Client: Which part of the target does the binder cover?

Consultant: The target is a DUF6129 family protein from Aeromonadaceae, possibly a single domain of it. The binder, a helical minibinder, covers a partly hydrophobic strand surface bordered by charged helices and loops. Every structure and outcome here is a computed prediction, not an experimental measurement.

Client: The target sequence is: MAAISENLLVQIAAAVAKNGFDKAGRSTVQQQFPDIKLTYCLLDEMGPKEPFREYDGFSLFLVGNSDHCLSLTNILNEATGVVLAEE

The starting binder is: MSREERKRAAIRAYWERIARIALERGLATEEELLEIGPAHIVALMHFAQHGGDPEEFIRNIRNAMRKRIPGASEADLDEFERMLREVLRELMQ

In silico complex, binder last:
């Protein structure tokens, strides 16, 4: 289980911005970060939840694994995956 | 409509139906459901995109619902689980 660093998040965000949100772009980004599960959704699906980072055209949320189920977290040290929410 | 758009729609419809039932039966408030929904939807998106053991996933989601909707009886959870199984079948196509 790999911890997600701030530097790694910067790299992920840059790759997402470069490759876009279609199927090919998502696959390209996932291949660059094979040890981190990236989940894509639409921003409105996140309801009132505050993103961990906001970018042009998308937001980033952190997920951890609490009680064997995915949960949103604002604590980078607890994160095991990233949600990329397209505006 | 693409395959991904259909799966996304199915997930939204599933959660909206769960939330409506919980609200109608007084199992949770609208505010509580707004707090629960995003994590629930994300878990299903994650399963659709990365796969996993469906029986383990169902068990984990049911346990999470029991904790997050403590007013839900086991009969309520049985009904929610049937709905979850339906959407998972659609996601695994």
């Amino acid at each position: 289980m790999a911890a997600i660093s701030e530097n790694l998040l910067v790299q992920i965000a840059a790759a997402v911005a470069k490759n876009g949100f279609d199927k090919a772009g998502r696959s390209t980004v996932q291949q660059q970060f094979p040890d981190i599960k990236l989940t894509y959704c639409l921003l409105d699906e996140m309801g009132p939840k505050e993103p961990f980072r906001e970018y042009d055209g998308f937001s980033l949320f952190l997920v951890g694994n609490s009680d064997h189920c995915l949960s949103l977290t604002n604590i980078l040290n607890e994160a095991t995956g990233v949600v990329l929410a397209e505006e | 409509m693409s395959r991904e758009e259909r799966k996304r729609a199915a997930i939204r419809a599933y959660w909206e139906r769960i939330a409506r039932i919980a609200l109608e039966r007084g199992l949770a408030t609208e505010e509580e459901l707004l707090e629960i929904g995003p994590a629930h939807i994300v878990a299903l998106m994650h399963f659709a995109q990365h796969g996993g053991d469906p029986e383990e996933f169902i068990r984990n989601i049911r346990n999470a619902m029991r904790k997050r909707i403590p007013g839900a009886s086991e009969a309520d959870l049985d009904e929610f689980e049937r709905m979850l199984r339906e959407v998972l079948r659609e996601l695994m196509q």

Each round mutates the baseline, the best binder so far. What does p.Val42Ala + p.His50Leu do?

Consultant: In the binder's second helix, Val42 rests against target Met46 and Val83, while His50 lies against target Lys37 and hydrogen-bonds to the Leu38 backbone. Predicted affinity is much lower, with no reliable pose. Alanine probably leaves a gap, and leucine's side chain cannot hydrogen-bond.

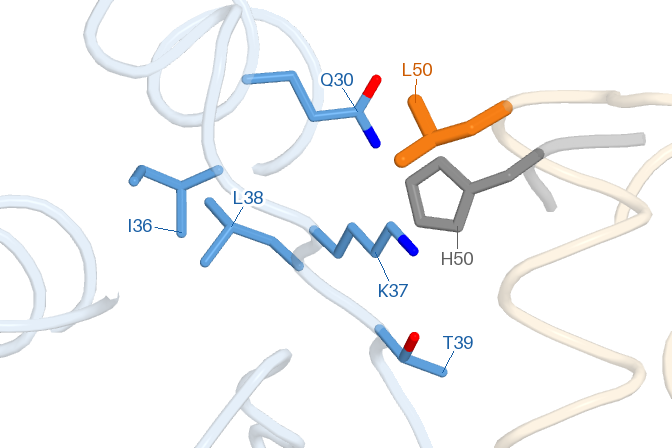
The site of p.His50Leu near target Lys37, Leu38 and Thr39, with the old side chain gray, the new orange and target residues blue. Each close-up shows one of several predicted models, with close polar atoms joined by dashes; the text follows the consensus of the predictions, so the two can differ.

Client: And p.Arg8Tyr + p.Gln49Glu?

Consultant: Arg8, in the first helix, touches target Leu42 and forms a salt bridge with Glu45; Gln49 touches target Thr39 and hydrogen-bonds to the Tyr40 backbone. The variant is predicted to bind far more weakly. Its placement is uncertain, but losing the positive charge or the amide donor could explain that.

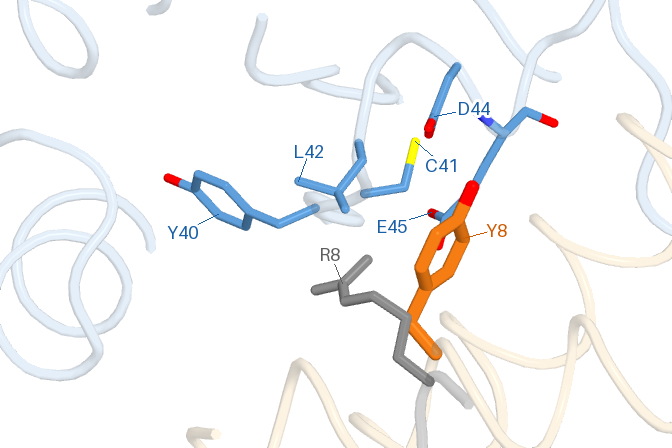
The p.Arg8Tyr variant overlaid on the earlier pose, near target Leu42, Asp44 and Glu45.

Client: What about p.Glu35Lys + p.Ala64Trp?

Consultant: Glu35 forms a salt bridge with target Lys49, and Ala64, in the third helix, grazes target Cys69. Predicted affinity is lower, and no dependable pose emerges. Lysine may repel Lys49, or tryptophan may be too bulky.

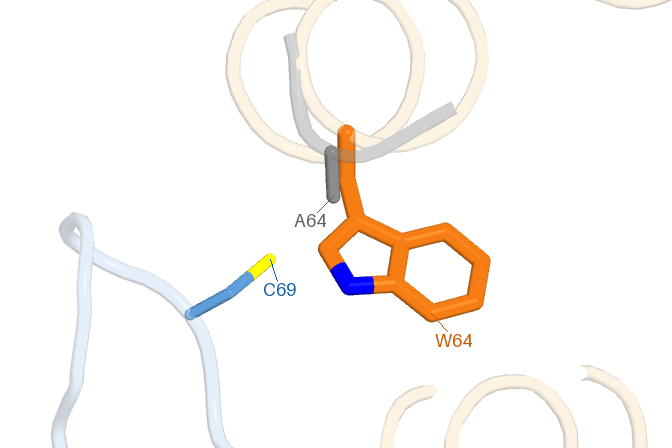
The site of p.Ala64Trp beside target Cys69.

Client: Next is p.Leu34Ile + p.Ala43Glu.

Consultant: Leu34 only brushes target Pro48, as Ala43 does target Leu70. Predicted affinity is about unchanged, so the baseline stays. Ile34 packs against Pro48, and Glu43 against target Cys69 and Leu70. Burying part of a charged side chain may offset the added contact.

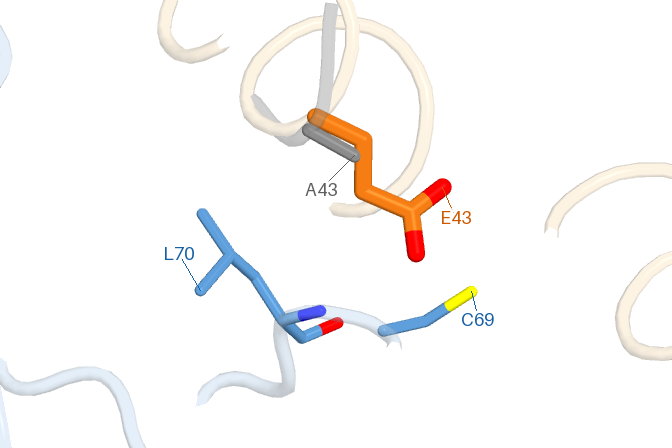
The site of p.Ala43Glu with target Cys69 and Leu70.

Client: How does p.Ala43Gln + p.Asn60Met fare?

Consultant: Ala43 lightly touches target Leu70; Asn60 lies against target His68 and hydrogen-bonds to its backbone. This pair is predicted to bind more weakly and lacks a convincing pose. Since the similarly sized glutamate was tolerated at 43, methionine at 60 is the likelier cause, though it is not isolated.

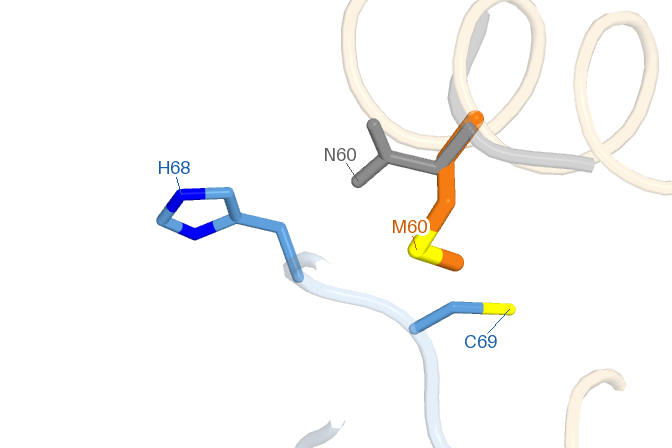
The site of p.Asn60Met near target His68 and Cys69.

Client: And p.Ala43Gly + p.His46Phe?

Consultant: Beside that lightly engaged alanine, His46 packs against target Lys37 and Leu70. Predicted affinity stays roughly level, and neither mutation is kept. Gly43 still grazes Leu70, and Phe46 keeps the histidine's partners, suggesting that the ring's nitrogens are dispensable.

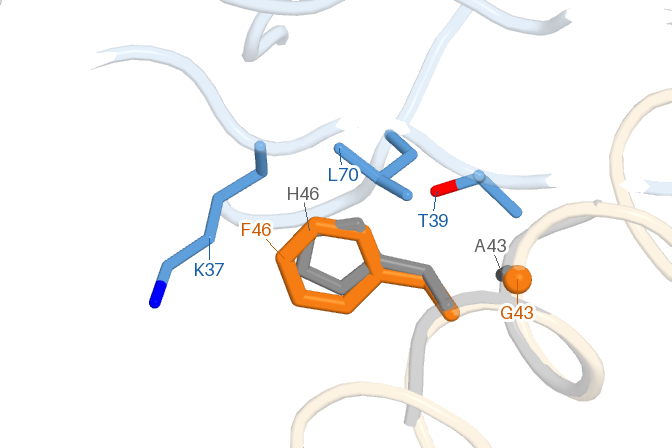
The sites of p.Ala43Gly + p.His46Phe with target Lys37, Thr39 and Leu70.

Client: What happens with p.Arg8His + p.Gln49Met?

Consultant: These again replace the arginine paired with target Glu45 and the glutamine bonded to the target's Tyr40 backbone. Predicted affinity is far lower, without a trustworthy pose. Histidine is shorter and mostly neutral, and methionine offers no donor. Both positions have changed together each time, so their roles cannot be separated.

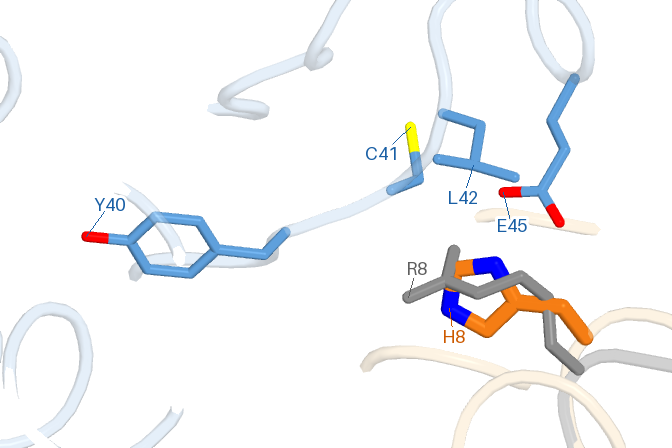
The site of p.Arg8His near target Leu42 and Glu45.

Client: Then p.Pro38Phe + p.His46Glu?

Consultant: Pro38 nestles against target Met46 and Lys49, and binder His46 against target Lys37 and Leu70. The design is predicted to bind more weakly, with its position unresolved. Phenylalanine may crowd the proline's site, and a carboxylate probably suits Leu70 poorly.

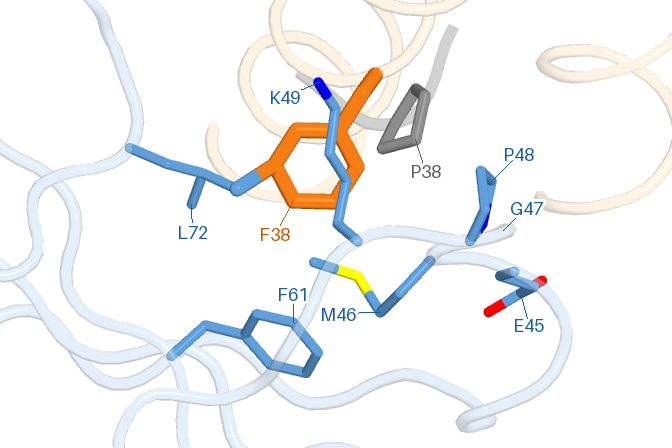
The site of p.Pro38Phe among target Met46, Pro48 and Lys49.

Client: What about p.Glu35Gln + p.His46Met?

Consultant: Glu35 pairs with target Lys49, and His46 sits on target Lys37 and Leu70. Predicted affinity is higher, and this becomes the baseline. Gln35 hydrogen-bonds to Lys49, including through backbone, while binder Met46 packs against target Thr39, Val63 and Leu70. Binder Val42 and Ala43 also settle onto Leu70, and His50 bonds to Thr39, though Asn60 leaves target His68. Flexible methionine plausibly fits the strands better, but either mutation could contribute.

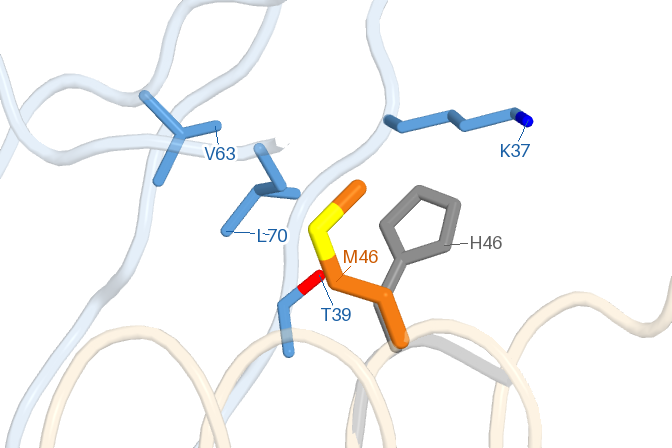
The site of p.His46Met with target Lys37, Thr39, Val63 and Leu70.

Client: From there, p.Glu4Lys + p.His50Asn?

Consultant: Glu4 forms a salt bridge with target Arg26; His50 touches target Lys37 and bonds to Thr39 and the Leu38 backbone. The result is predicted to bind much more weakly, and no pose is credible. Lysine would face a like charge, and asparagine may fall short of the histidine's partners.

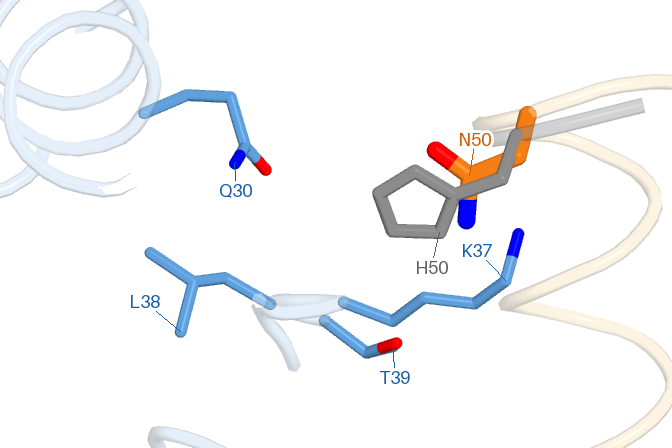
The site of p.His50Asn near target Lys37, Leu38 and Thr39.

Client: And p.Leu34Ser + p.Gln35Glu?

Consultant: Leu34 skims target Pro48, and Gln35 hydrogen-bonds to target Lys49. Predicted affinity comes out lower. Glu35 restores the salt bridge, Ser34 just reaches Lys49, and binder Arg12 loses its bridge to target Asp44. The restored charge pair apparently cannot make up for losing the leucine or the glutamine's bonds.

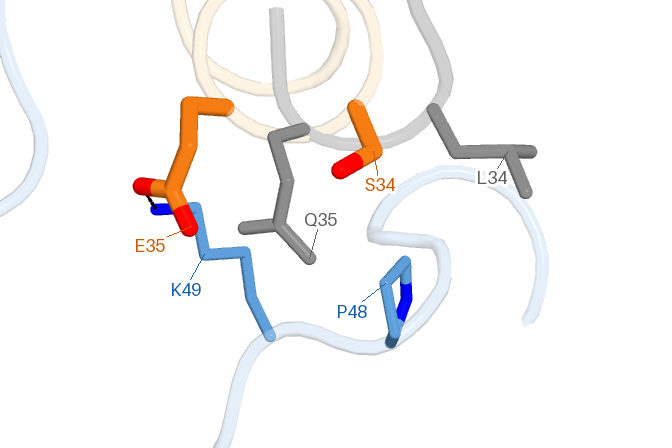
The sites of p.Leu34Ser + p.Gln35Glu with target Pro48 and Lys49.

Client: How about p.Arg12Ser + p.Met45Gly?

Consultant: Arg12 forms salt bridges with target Asp44 and Glu45, while binder Met45 lightly touches target Thr39, Tyr40 and Glu45. Predicted affinity is much lower, and the placement is unreliable. Serine cannot balance that acidic patch, and glycine may loosen the second helix.

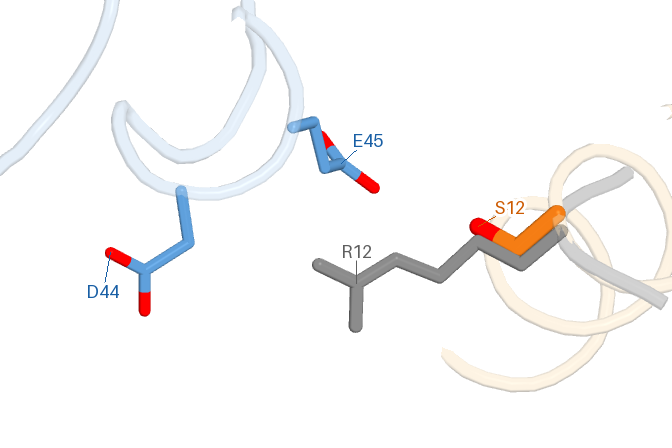
The site of p.Arg12Ser facing target Asp44 and Glu45.

Client: And p.Arg12Tyr + p.Leu34Met?

Consultant: Arg12 holds the same acidic pair, and Leu34 sits at the edge of target Pro48. This variant is predicted to bind far more weakly, with no settled pose. Leucine to methionine is conservative, so the missing positive charge, shared with the previous round, is the likelier cause.

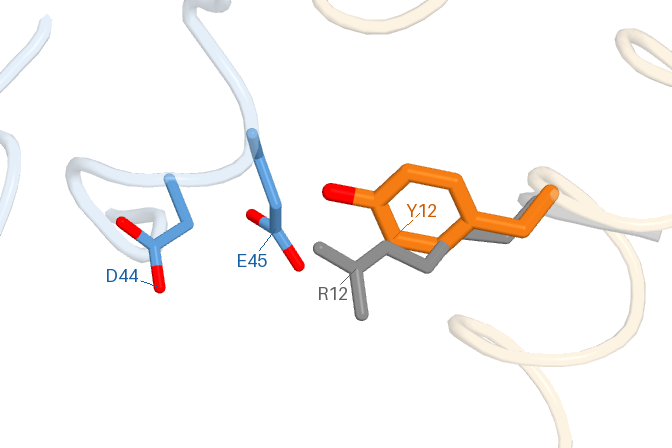
The site of p.Arg12Tyr facing target Asp44 and Glu45.

Client: What does p.Leu34Phe + p.Ile41Val give?

Consultant: Leu34 and Ile41 make only glancing contact, with target Pro48 and Glu45 respectively. Predicted affinity is lower. Phe34 packs on Pro48 and binder Met45 on Glu45, but Val41 has no stable target contact, and Arg12 loses target Asp44. That lost bridge may outweigh the extra packing.

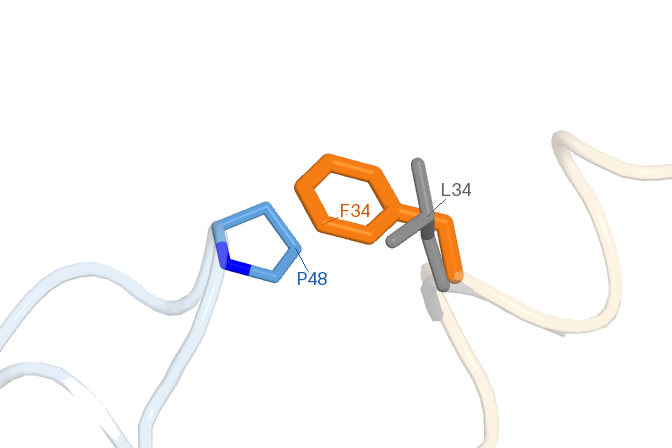
The site of p.Leu34Phe beside target Pro48.

Client: Next, p.Gln35Tyr + p.Arg68Gln?

Consultant: Gln35 bonds to target Lys49, and Arg68, in the third helix, to the target's Leu70 backbone. The pair is predicted to bind more weakly. Tyr35 simply leans on Lys49, and Gln68 scarcely reaches Leu70. Binder Ile61 gains packing on Leu70, but binder Val42 and Met46 lose theirs. The missing hydrogen bonds and looser central fit probably both matter.

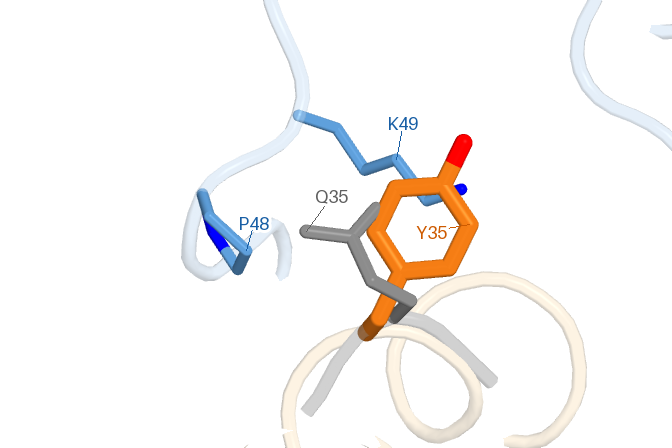
The site of p.Gln35Tyr with target Pro48 and Lys49.

Client: And p.Met1Pro + p.Met45Tyr?

Consultant: Binder Met1 has no lasting target contact, and Met45 only grazes target Thr39, Tyr40 and Glu45. Predicted affinity is much higher, making this the baseline. Tyr45 packs against target Cys41 and Glu45 and hydrogen-bonds to the glutamate. Binder Leu34, Val42 and Lys67 gain packing on target Pro48, Val83 and Cys69 respectively, while Gln49 loses it on target Thr39. Pro1 stays clear of the target, so the tyrosine's ring and hydroxyl probably explain the gain, though it is not tested alone.

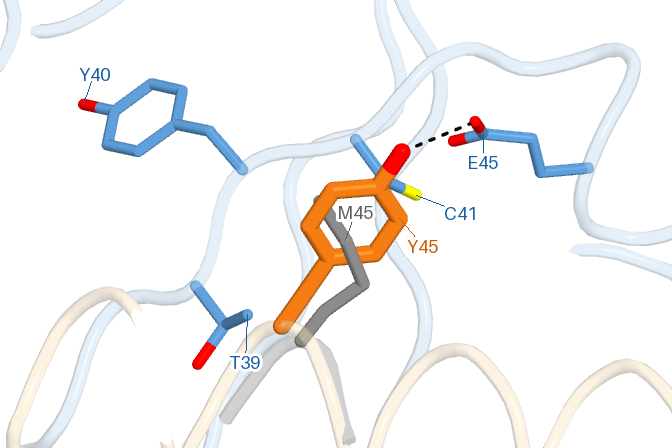
The site of p.Met45Tyr with target Thr39, Tyr40, Cys41 and Glu45.

Client: What about p.Tyr45Met + p.Met46Tyr?

Consultant: Tyr45 engages target Cys41 and Glu45, and binder Met46 rests on target Thr39 and Leu70. The swap is predicted to bind much more weakly. Met45 keeps Cys41 but not the hydrogen bond, and Tyr46 packs on target Lys37 and Leu70. Binder Asn60 regains target His68, but Val42, His50 and Ala64 lose contacts with target Leu70, Thr39 and Cys69 respectively. This supports a role for tyrosine at 45, although the change at 46 may also cost something.

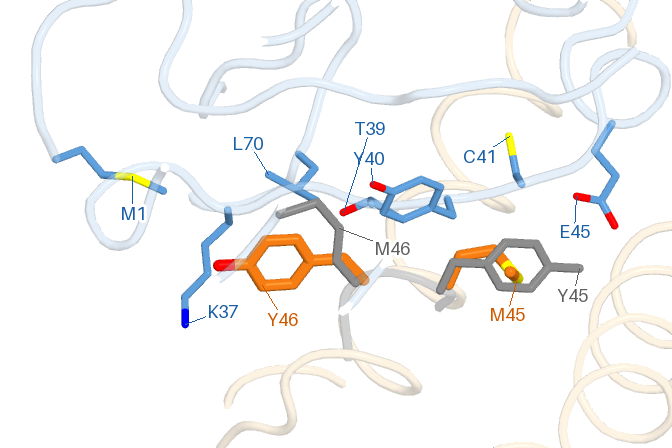
The sites of p.Tyr45Met + p.Met46Tyr with target Lys37, Thr39, Cys41, Glu45 and Leu70.

Client: Which design is best overall?

Consultant: The one carrying p.Met1Pro + p.Glu35Gln + p.Met45Tyr + p.His46Met. It is predicted to bind far more tightly than the starting binder, with a confidently modelled interface.

Its sequence is: PSREERKRAAIRAYWERIARIALERGLATEEELLQIGPAHIVALYMFAQHGGDPEEFIRNIRNAMRKRIPGASEADLDEFERMLREVLRELMQ

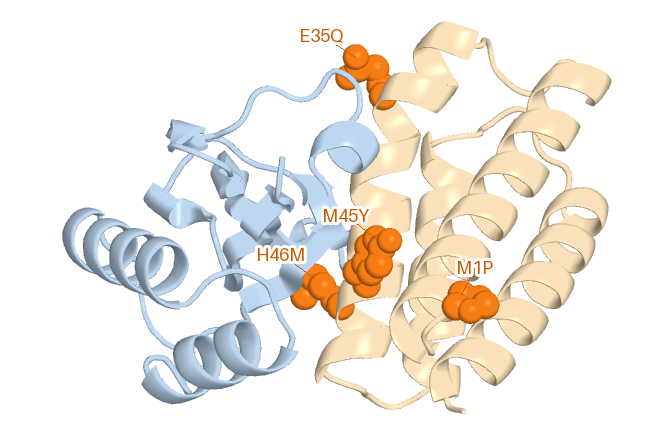
The final complex, with the target pale blue, the binder pale orange and side chains that differ from the start as orange spheres.

Client: So what does this target want from a binder?

Consultant: The predictions favor a second helix with compact Pro38 and Val42 against target Met46, methionine at 46 over target Thr39 and Leu70, and tyrosine at 45 reaching target Cys41 and Glu45. Around these, they favor hydrogen-bonding side chains: Gln35 for target Lys49, Gln49 and His50 for the target's strand backbone, and Arg68 for the backbone of target Leu70.

They also favor complementary charges, with binder Arg8 and Arg12 facing the acidic patch at target Asp44 and Glu45, and Glu4 facing target Arg26. Binder positions 34 and 43 tolerate some variation, but extra contact there does not by itself raise predicted affinity. Because the mutations come in pairs, individual contributions remain inferences. The predictions argue against removing those arginines, placing like charges opposite each other, giving up the hydrogen bonds to the strands, or putting large rings at binder positions 38 and 64.